Side-chain swaps in an antibody Fv designed against the tautomerase PptA

The target was the phenylpyruvate tautomerase PptA of Actinomycetes, a member of the 4-oxalocrotonate tautomerase family.

Target sequence: MPFVEIYLRKGKTPEYRKAVSEAVHDSMRQVFQIPEDDFFHVVHDLEPGDMLHPPTFFGIERSANTVIIRMTFNRRPPAQKAALFETVADRLVAAVGMRREDILMTVLETAAENWWVHGRIVDPDTGFDIRMSPEAMAAGQTG

Starting Fv: VH: EVQLVESGGGLVQPGGSLRLSCAASGYTFTSYPMHWVRQAPGKGLEWVGYNRIRVDYPNYNEKFKGRFTISSDKSKNTAYLQMNSLRAEDTAVYYCSRAESISDLDYWGQGTLVTVSS VL: DIQMTQSPSSLSASVGDRVTITCRASQAIKSYLAWYQQKPGKAPKLLIYSASKLQTGVPSRFSGSGSGTDFTLTISSLQPEDFATYYCQESLGKEYTFGQGTKVEIK

The predicted pose of the binder on its target:
């Protein structure tokens, strides 16, 4: 059940925005093994005054192409989250030529009971809606 | 110079186990994923899996999950492929290869032969 | 699960020929495709990454094209050292699948 917010500076094409969103989802599909259609992304195009940061940050230069990505999902093992960060960075570089230093990523962990989807709360025991098929449950629940 | 050297191949009986090693040098070992790829005699390349060395989080071709384990020892700059419950169809040359990014395998070892035969 | 199908499985060509090898994915893989060259008894060598980007040190007679499901490796003027087997590999799916290979032989 990942929810992703992507903050871009204004002036990117629709193709660029789509490519960034897809890079994040493709990364989660591989690392989290979630279904192809298990994503909720919001892309924000920001005016120059809406994203504020110093030109350097802890000695690292940040460009006018800085991207902020907030990812909300249920708790995962620390190593799996670290693999997600690395994979998202790699796919963003490959997809749109992003500098790794221009990427700010954060995670907010939640729990199954904190989601309202499918017209009801999510099953706190399975992490899925009870109406989901056994195949979808097996893909997200194996192990 | 980037070098990858596989070792640990040999002849093993069906049902047996082997651990392959991939000694890496000439680059920062933890900065790149390490992949394992195999090639049966006269056949094509088959992806086995990879490990993101820095975070030690492996990913497998489902075909091998449960029988093969990918790991590493950062202090020795060495990646490992532990193979258990070996079968005749596991006979292949096994390569380790470094990924520049996701799976752009830019440096390869010379391979180590595993023969599973009675 | 993404399947990769190369064609042809083999071909014979002469030095100087233009050679074209195709790779088809069972579903769209965007530009997450690489091409490798392998000579007998040797490890594979990366030629092309991201479908069309030439790896450092690879001769400019090699080129890659395509996106989505259909991809092409082209050798504009075949040289004696180009007789080898060529493989594509996808890097979008859950398992990074190789094609079955295309053997290029001298005739």

Numbering runs sequentially along each chain. Antibody residues are marked HC (heavy chain) or LC (light chain), and unmarked residues belong to the target. All structures and binding effects were computed, and none was measured.

The site was largely helical and rich in charge. Along one stretch, HC Arg52 and HC Arg54 of CDR-H2 formed salt bridges with Asp90 and Glu86, respectively, while HC Val55 and HC Tyr57 covered a patch comprising Ala79, Gln80, Ala82 and Ala83. Along another, LC Lys30 paired with Glu22 and Asp26, and HC Tyr50 and LC Tyr96 hydrogen-bonded to Gln30. Each trial modified the working design, the best obtained up to that point.

(1) Predicted binding by the HC Asp104→Ala/LC Ser31→Thr variant fell far short of that of the starting design. Neither original residue, in CDR-H3 and CDR-L1 respectively, had touched the target consistently, and the variant could not be placed reliably. The contacts therefore offered no explanation, and both swaps were discarded.

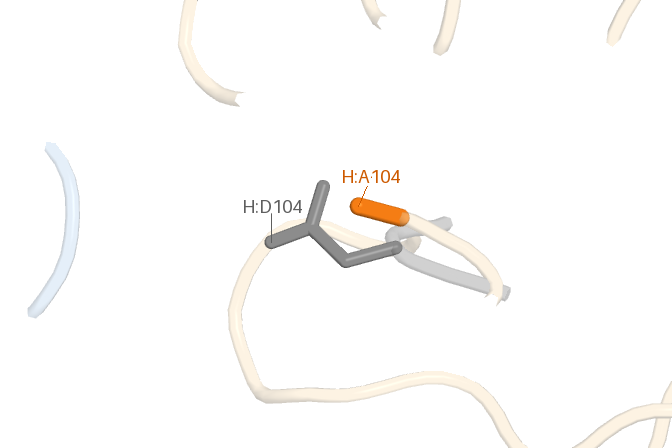
HC Asp104→Ala, with no target residue near enough to draw; close-ups show old side chains in gray, new ones in orange and target residues in blue. Each close-up shows one of several predicted models, with close polar atoms joined by dashes; the text goes by what most predictions agree on, which may be fewer bonds.

(2) Against the target, the HC Met34→Ile/HC Glu100→Asp form was predicted to perform far worse than the working design and was dropped. These CDR-H1 and CDR-H3 positions had made no steady contact, and no dependable complex emerged. Because this methionine usually faces the core of an antibody domain, a branched replacement may have disturbed the support beneath the loops, although that swap was not tested alone.

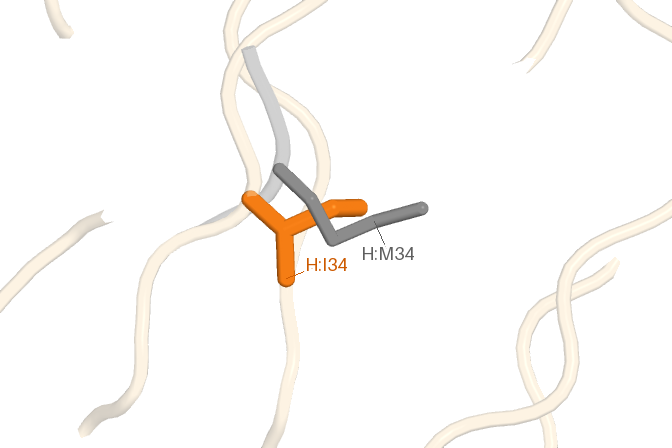
HC Met34→Ile, with no target residue within drawing range.

(3) HC Glu100→Asp/HC Ile102→Asn was predicted to strengthen binding, and the pair entered the working design. In CDR-H3, HC Ile102 had rested against Arg91, whereas the polar asparagine only grazed Ala94; HC position 100 made no lasting contact in either form. HC Ser101 now lay against Asp90 and Val93, and HC Val55 exchanged Ala83 for Glu86. HC Tyr57 lost its hydrogen bond to Gln80, and LC Lys30 its packing against Glu22. The loop may have settled more favorably on the helix, but neither swap could be credited alone.

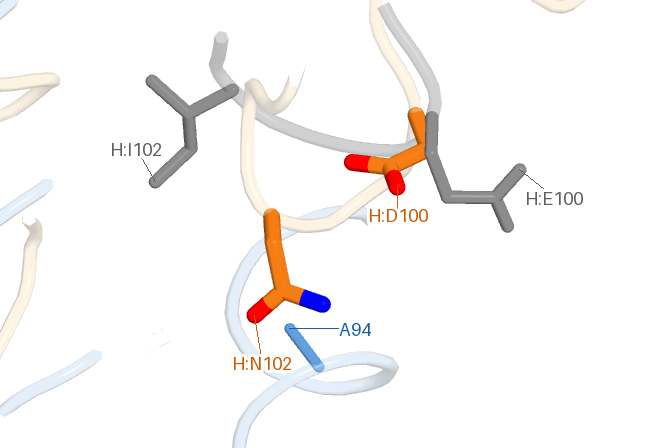
HC Glu100→Asp/HC Ile102→Asn with Ala94, the old binder superposed on the new pose.

(4) Introducing HC Asp104→Ala alone produced no appreciable shift in computed binding. Neither aspartate nor alanine engaged the target steadily, suggesting that the charge was dispensable in this setting. The working design stayed as it was.

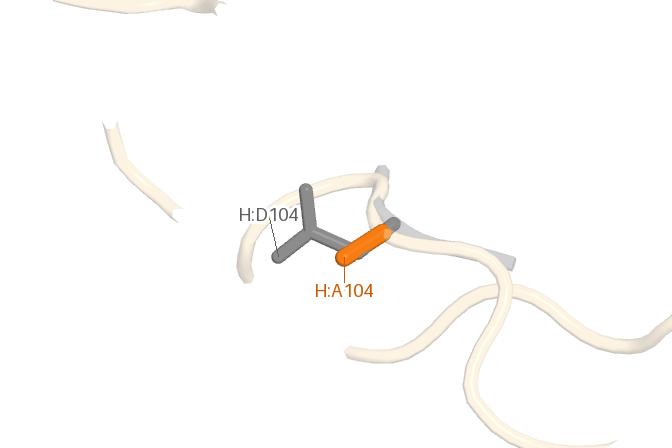
HC Asp104→Ala, with no target residue close enough to show.

(5) When the binder was modified through HC Arg52→Leu/LC Ser91→Tyr, its predicted affinity fell sharply. HC Arg52 had lain against Ala83, Glu86 and Thr87, hydrogen-bonded to Thr87 and paired with Asp90. In CDR-L3, LC Ser91 had made backbone hydrogen bonds with Gln30 and Arg91. Leucine could not supply arginine's polar interactions, and tyrosine may have crowded its loop, but the two effects could not be separated. The variant lacked a reliable binding geometry and was rejected.

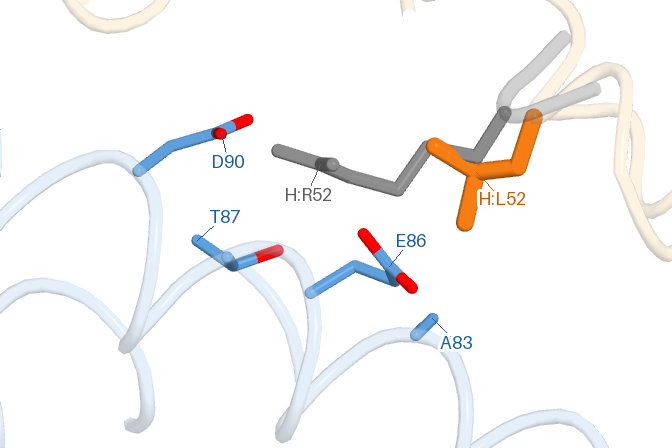
HC Arg52→Leu with Ala83, Glu86, Thr87 and Asp90, the variant superposed on the earlier design's pose.

(6) Modelled binding by the HC Arg52→Thr variant trailed that of the working design by a wide margin, so arginine was retained. No trustworthy placement was found, but this single swap isolated the importance of the position. Threonine, short and neutral, presumably could neither span the helix surface nor balance the charge of Asp90.

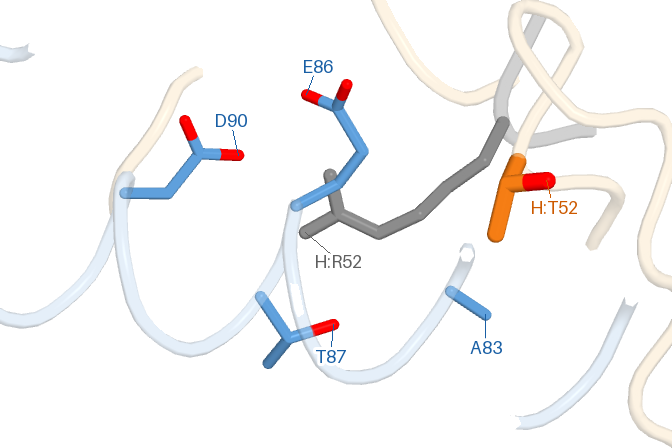
HC Arg52→Thr beside Ala83, Glu86, Thr87 and Asp90.

(7) The HC Arg54→Phe/HC Ser101→Ile form performed far worse in the predictions than the working design and was set aside. HC Arg54 had paired with Glu86, despite lying near the similarly charged Arg100, and HC Ser101 had fitted against Asp90 and Val93. The variant's position remained uncertain. Loss of the salt bridge, added nonpolar bulk beside Asp90, or both may have been responsible.

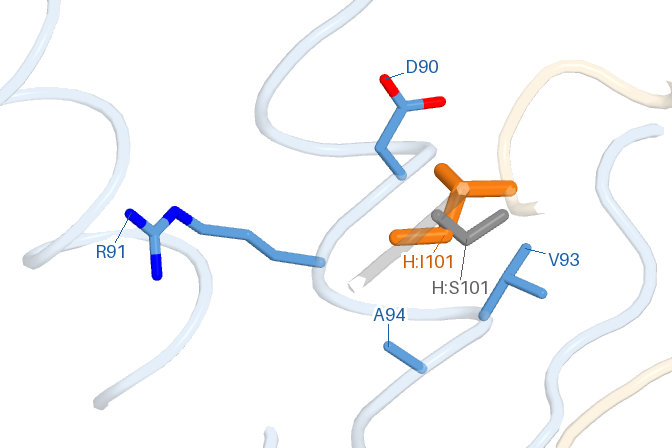
HC Ser101→Ile with Asp90, Arg91, Val93 and Ala94.

(8) LC Tyr32→His was predicted to leave binding essentially unchanged. The CDR-L1 tyrosine had both packed against and hydrogen-bonded to Asp26 and Arg91, whereas the smaller histidine kept only a hydrogen bond to Asp26. The contacts did not explain why these losses cost so little. Tyrosine remained in the working design.

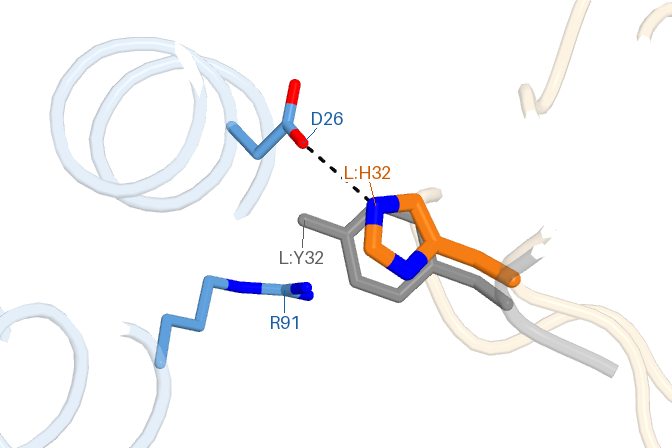
LC Tyr32→His with Asp26 and Arg91.

(9) Introducing HC Asn102→Val/LC Leu92→Lys brought a steep decline in expected binding, and neither swap was kept. HC Asn102 had merely brushed Ala94, while LC Leu92 had lain against Asp26 and Arg29 and made a backbone hydrogen bond with Gln30. Lysine could in principle pair with Asp26, but might also be repelled by Arg29. With two swaps and no credible complex, that explanation remained conjectural.

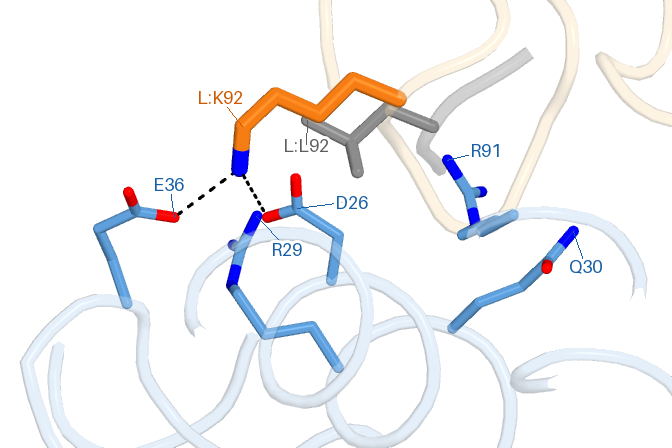
LC Leu92→Lys among Asp26, Arg29, Gln30, Glu36 and Arg91.

(10) With the binder altered through HC Arg54→Lys/HC Val55→Gly, its computed affinity dropped greatly, and the working design stood. Both original residues had contacted Glu86, and the valine had also covered Ala82; the variant found no well-defined placement. Lysine preserved the charge but not arginine's broad hydrogen-bonding group, while glycine removed a packing side chain and may have loosened CDR-H2. Either could have contributed.

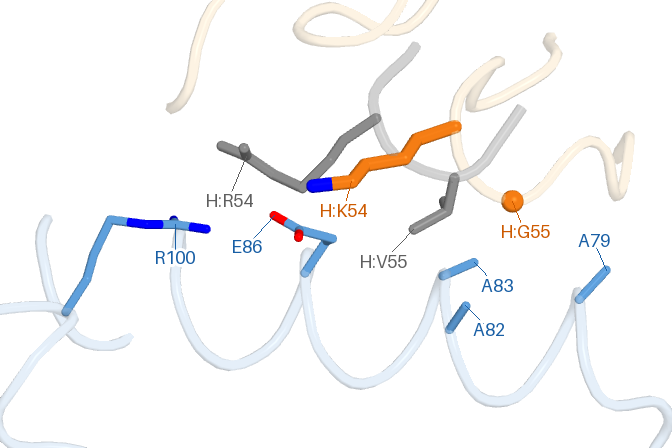
HC Arg54→Lys/HC Val55→Gly with Ala79, Ala82, Ala83, Glu86 and Arg100.

(11) Predicted binding by the HC Pro58→Ile/HC Ser103→Gly variant surpassed that of the working design, and both swaps were carried forward. Neither position contacted the target steadily before or after, so direct interactions did not explain the gain. Removing proline and introducing glycine both widen the available backbone conformations, which may have helped CDR-H2 or CDR-H3 to settle.

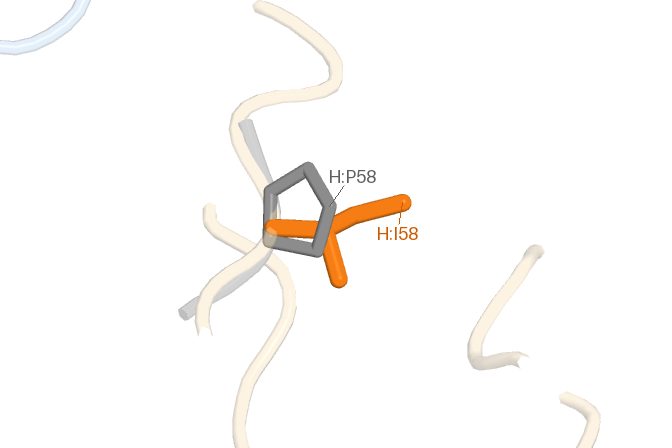
HC Pro58→Ile, with no target residue near enough to appear.

(12) Against the target, the HC Arg52→Leu form was predicted to perform worse than the working design and was not adopted. By this stage the arginine lay against Glu86 and still paired with Asp90. Leucine touched Ala83 instead, and LC Leu92 gained contact with Arg29. This packing apparently did not make up for the lost salt bridge.

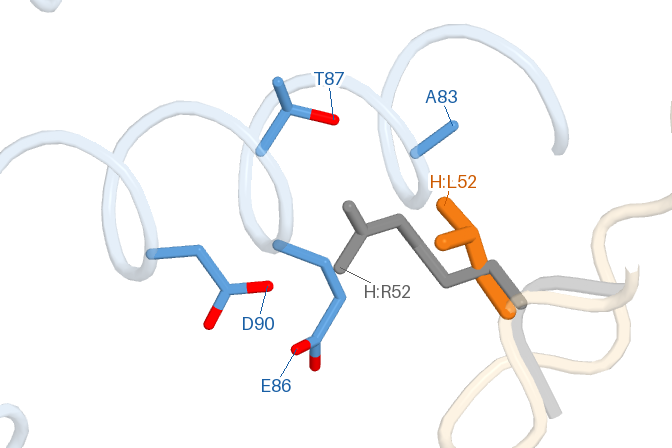
HC Arg52→Leu beside Ala83, Glu86, Thr87 and Asp90.

(13) On modification through HC Arg52→His, the binder's modelled affinity fell steeply, and arginine again stayed. Histidine maintained contact with Glu86 but made no salt bridge with Asp90, consistent with its shorter reach and mostly neutral state. In CDR-H3, HC Ser101 also parted from Val93, and HC Asn102 from Ala94, which may have compounded the loss.

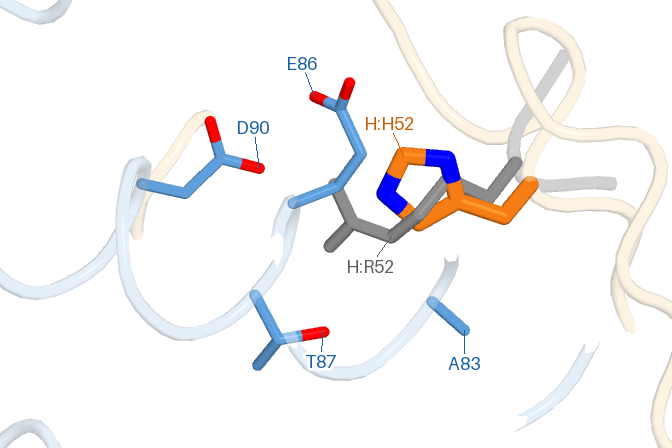
HC Arg52→His beside Ala83, Glu86, Thr87 and Asp90.

(14) Introducing HC Asp104→Ala gave an improvement in predicted binding, and the swap was kept. Neither side chain held a steady target contact, and HC Asn102 lost its packing against Ala94, so the contacts did not account for the gain. The same swap had been neutral in trial 4, suggesting that its benefit depended on the swaps of trial 11, perhaps the adjacent HC Gly103.

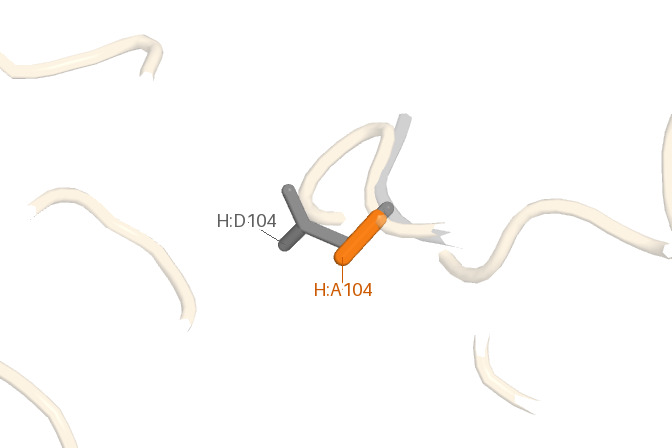
HC Asp104→Ala, with no target residue within drawing range.

The best design overall came from trial 14 and carried HC Pro58→Ile/HC Glu100→Asp/HC Ile102→Asn/HC Ser103→Gly/HC Asp104→Ala. It was predicted to bind far better than the starting Fv, although its interface was modelled with only moderate confidence.

Final Fv: VH: EVQLVESGGGLVQPGGSLRLSCAASGYTFTSYPMHWVRQAPGKGLEWVGYNRIRVDYINYNEKFKGRFTISSDKSKNTAYLQMNSLRAEDTAVYYCSRADSNGALDYWGQGTLVTVSS VL: DIQMTQSPSSLSASVGDRVTITCRASQAIKSYLAWYQQKPGKAPKLLIYSASKLQTGVPSRFSGSGSGTDFTLTISSLQPEDFATYYCQESLGKEYTFGQGTKVEIK

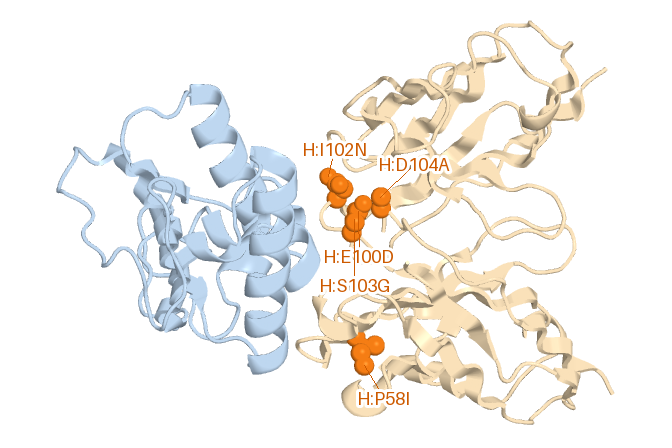
The final complex, with the target in pale blue, the binder in pale orange and side chains that differ from the start as orange spheres.

Taken together, the predictions favored long, positively charged side chains opposite the target's acidic residues. The clearest case was HC Arg52 at Asp90, where threonine, leucine and histidine each fared worse. Paired swaps gave weaker support for keeping HC Arg54 at Glu86, nonpolar packing by HC Val55 and LC Leu92, and small residues at HC Ser101 and LC Ser91. Histidine was tolerated in place of LC Tyr32, where it preserved the hydrogen bond to Asp26. HC Tyr57 on the alanine-rich patch, LC Lys30 at Glu22 and Asp26, and LC Tyr96 at Gln30 also carried the modelled interface but were never varied. The predicted gains came from positions left without steady target contact, chiefly through smaller or more polar residues in CDR-H3. The predictions thus favored adjusting the loops around the contacts, while avoiding loss of the CDR-H2 arginines and, more tentatively, added bulk at the small contacting residues.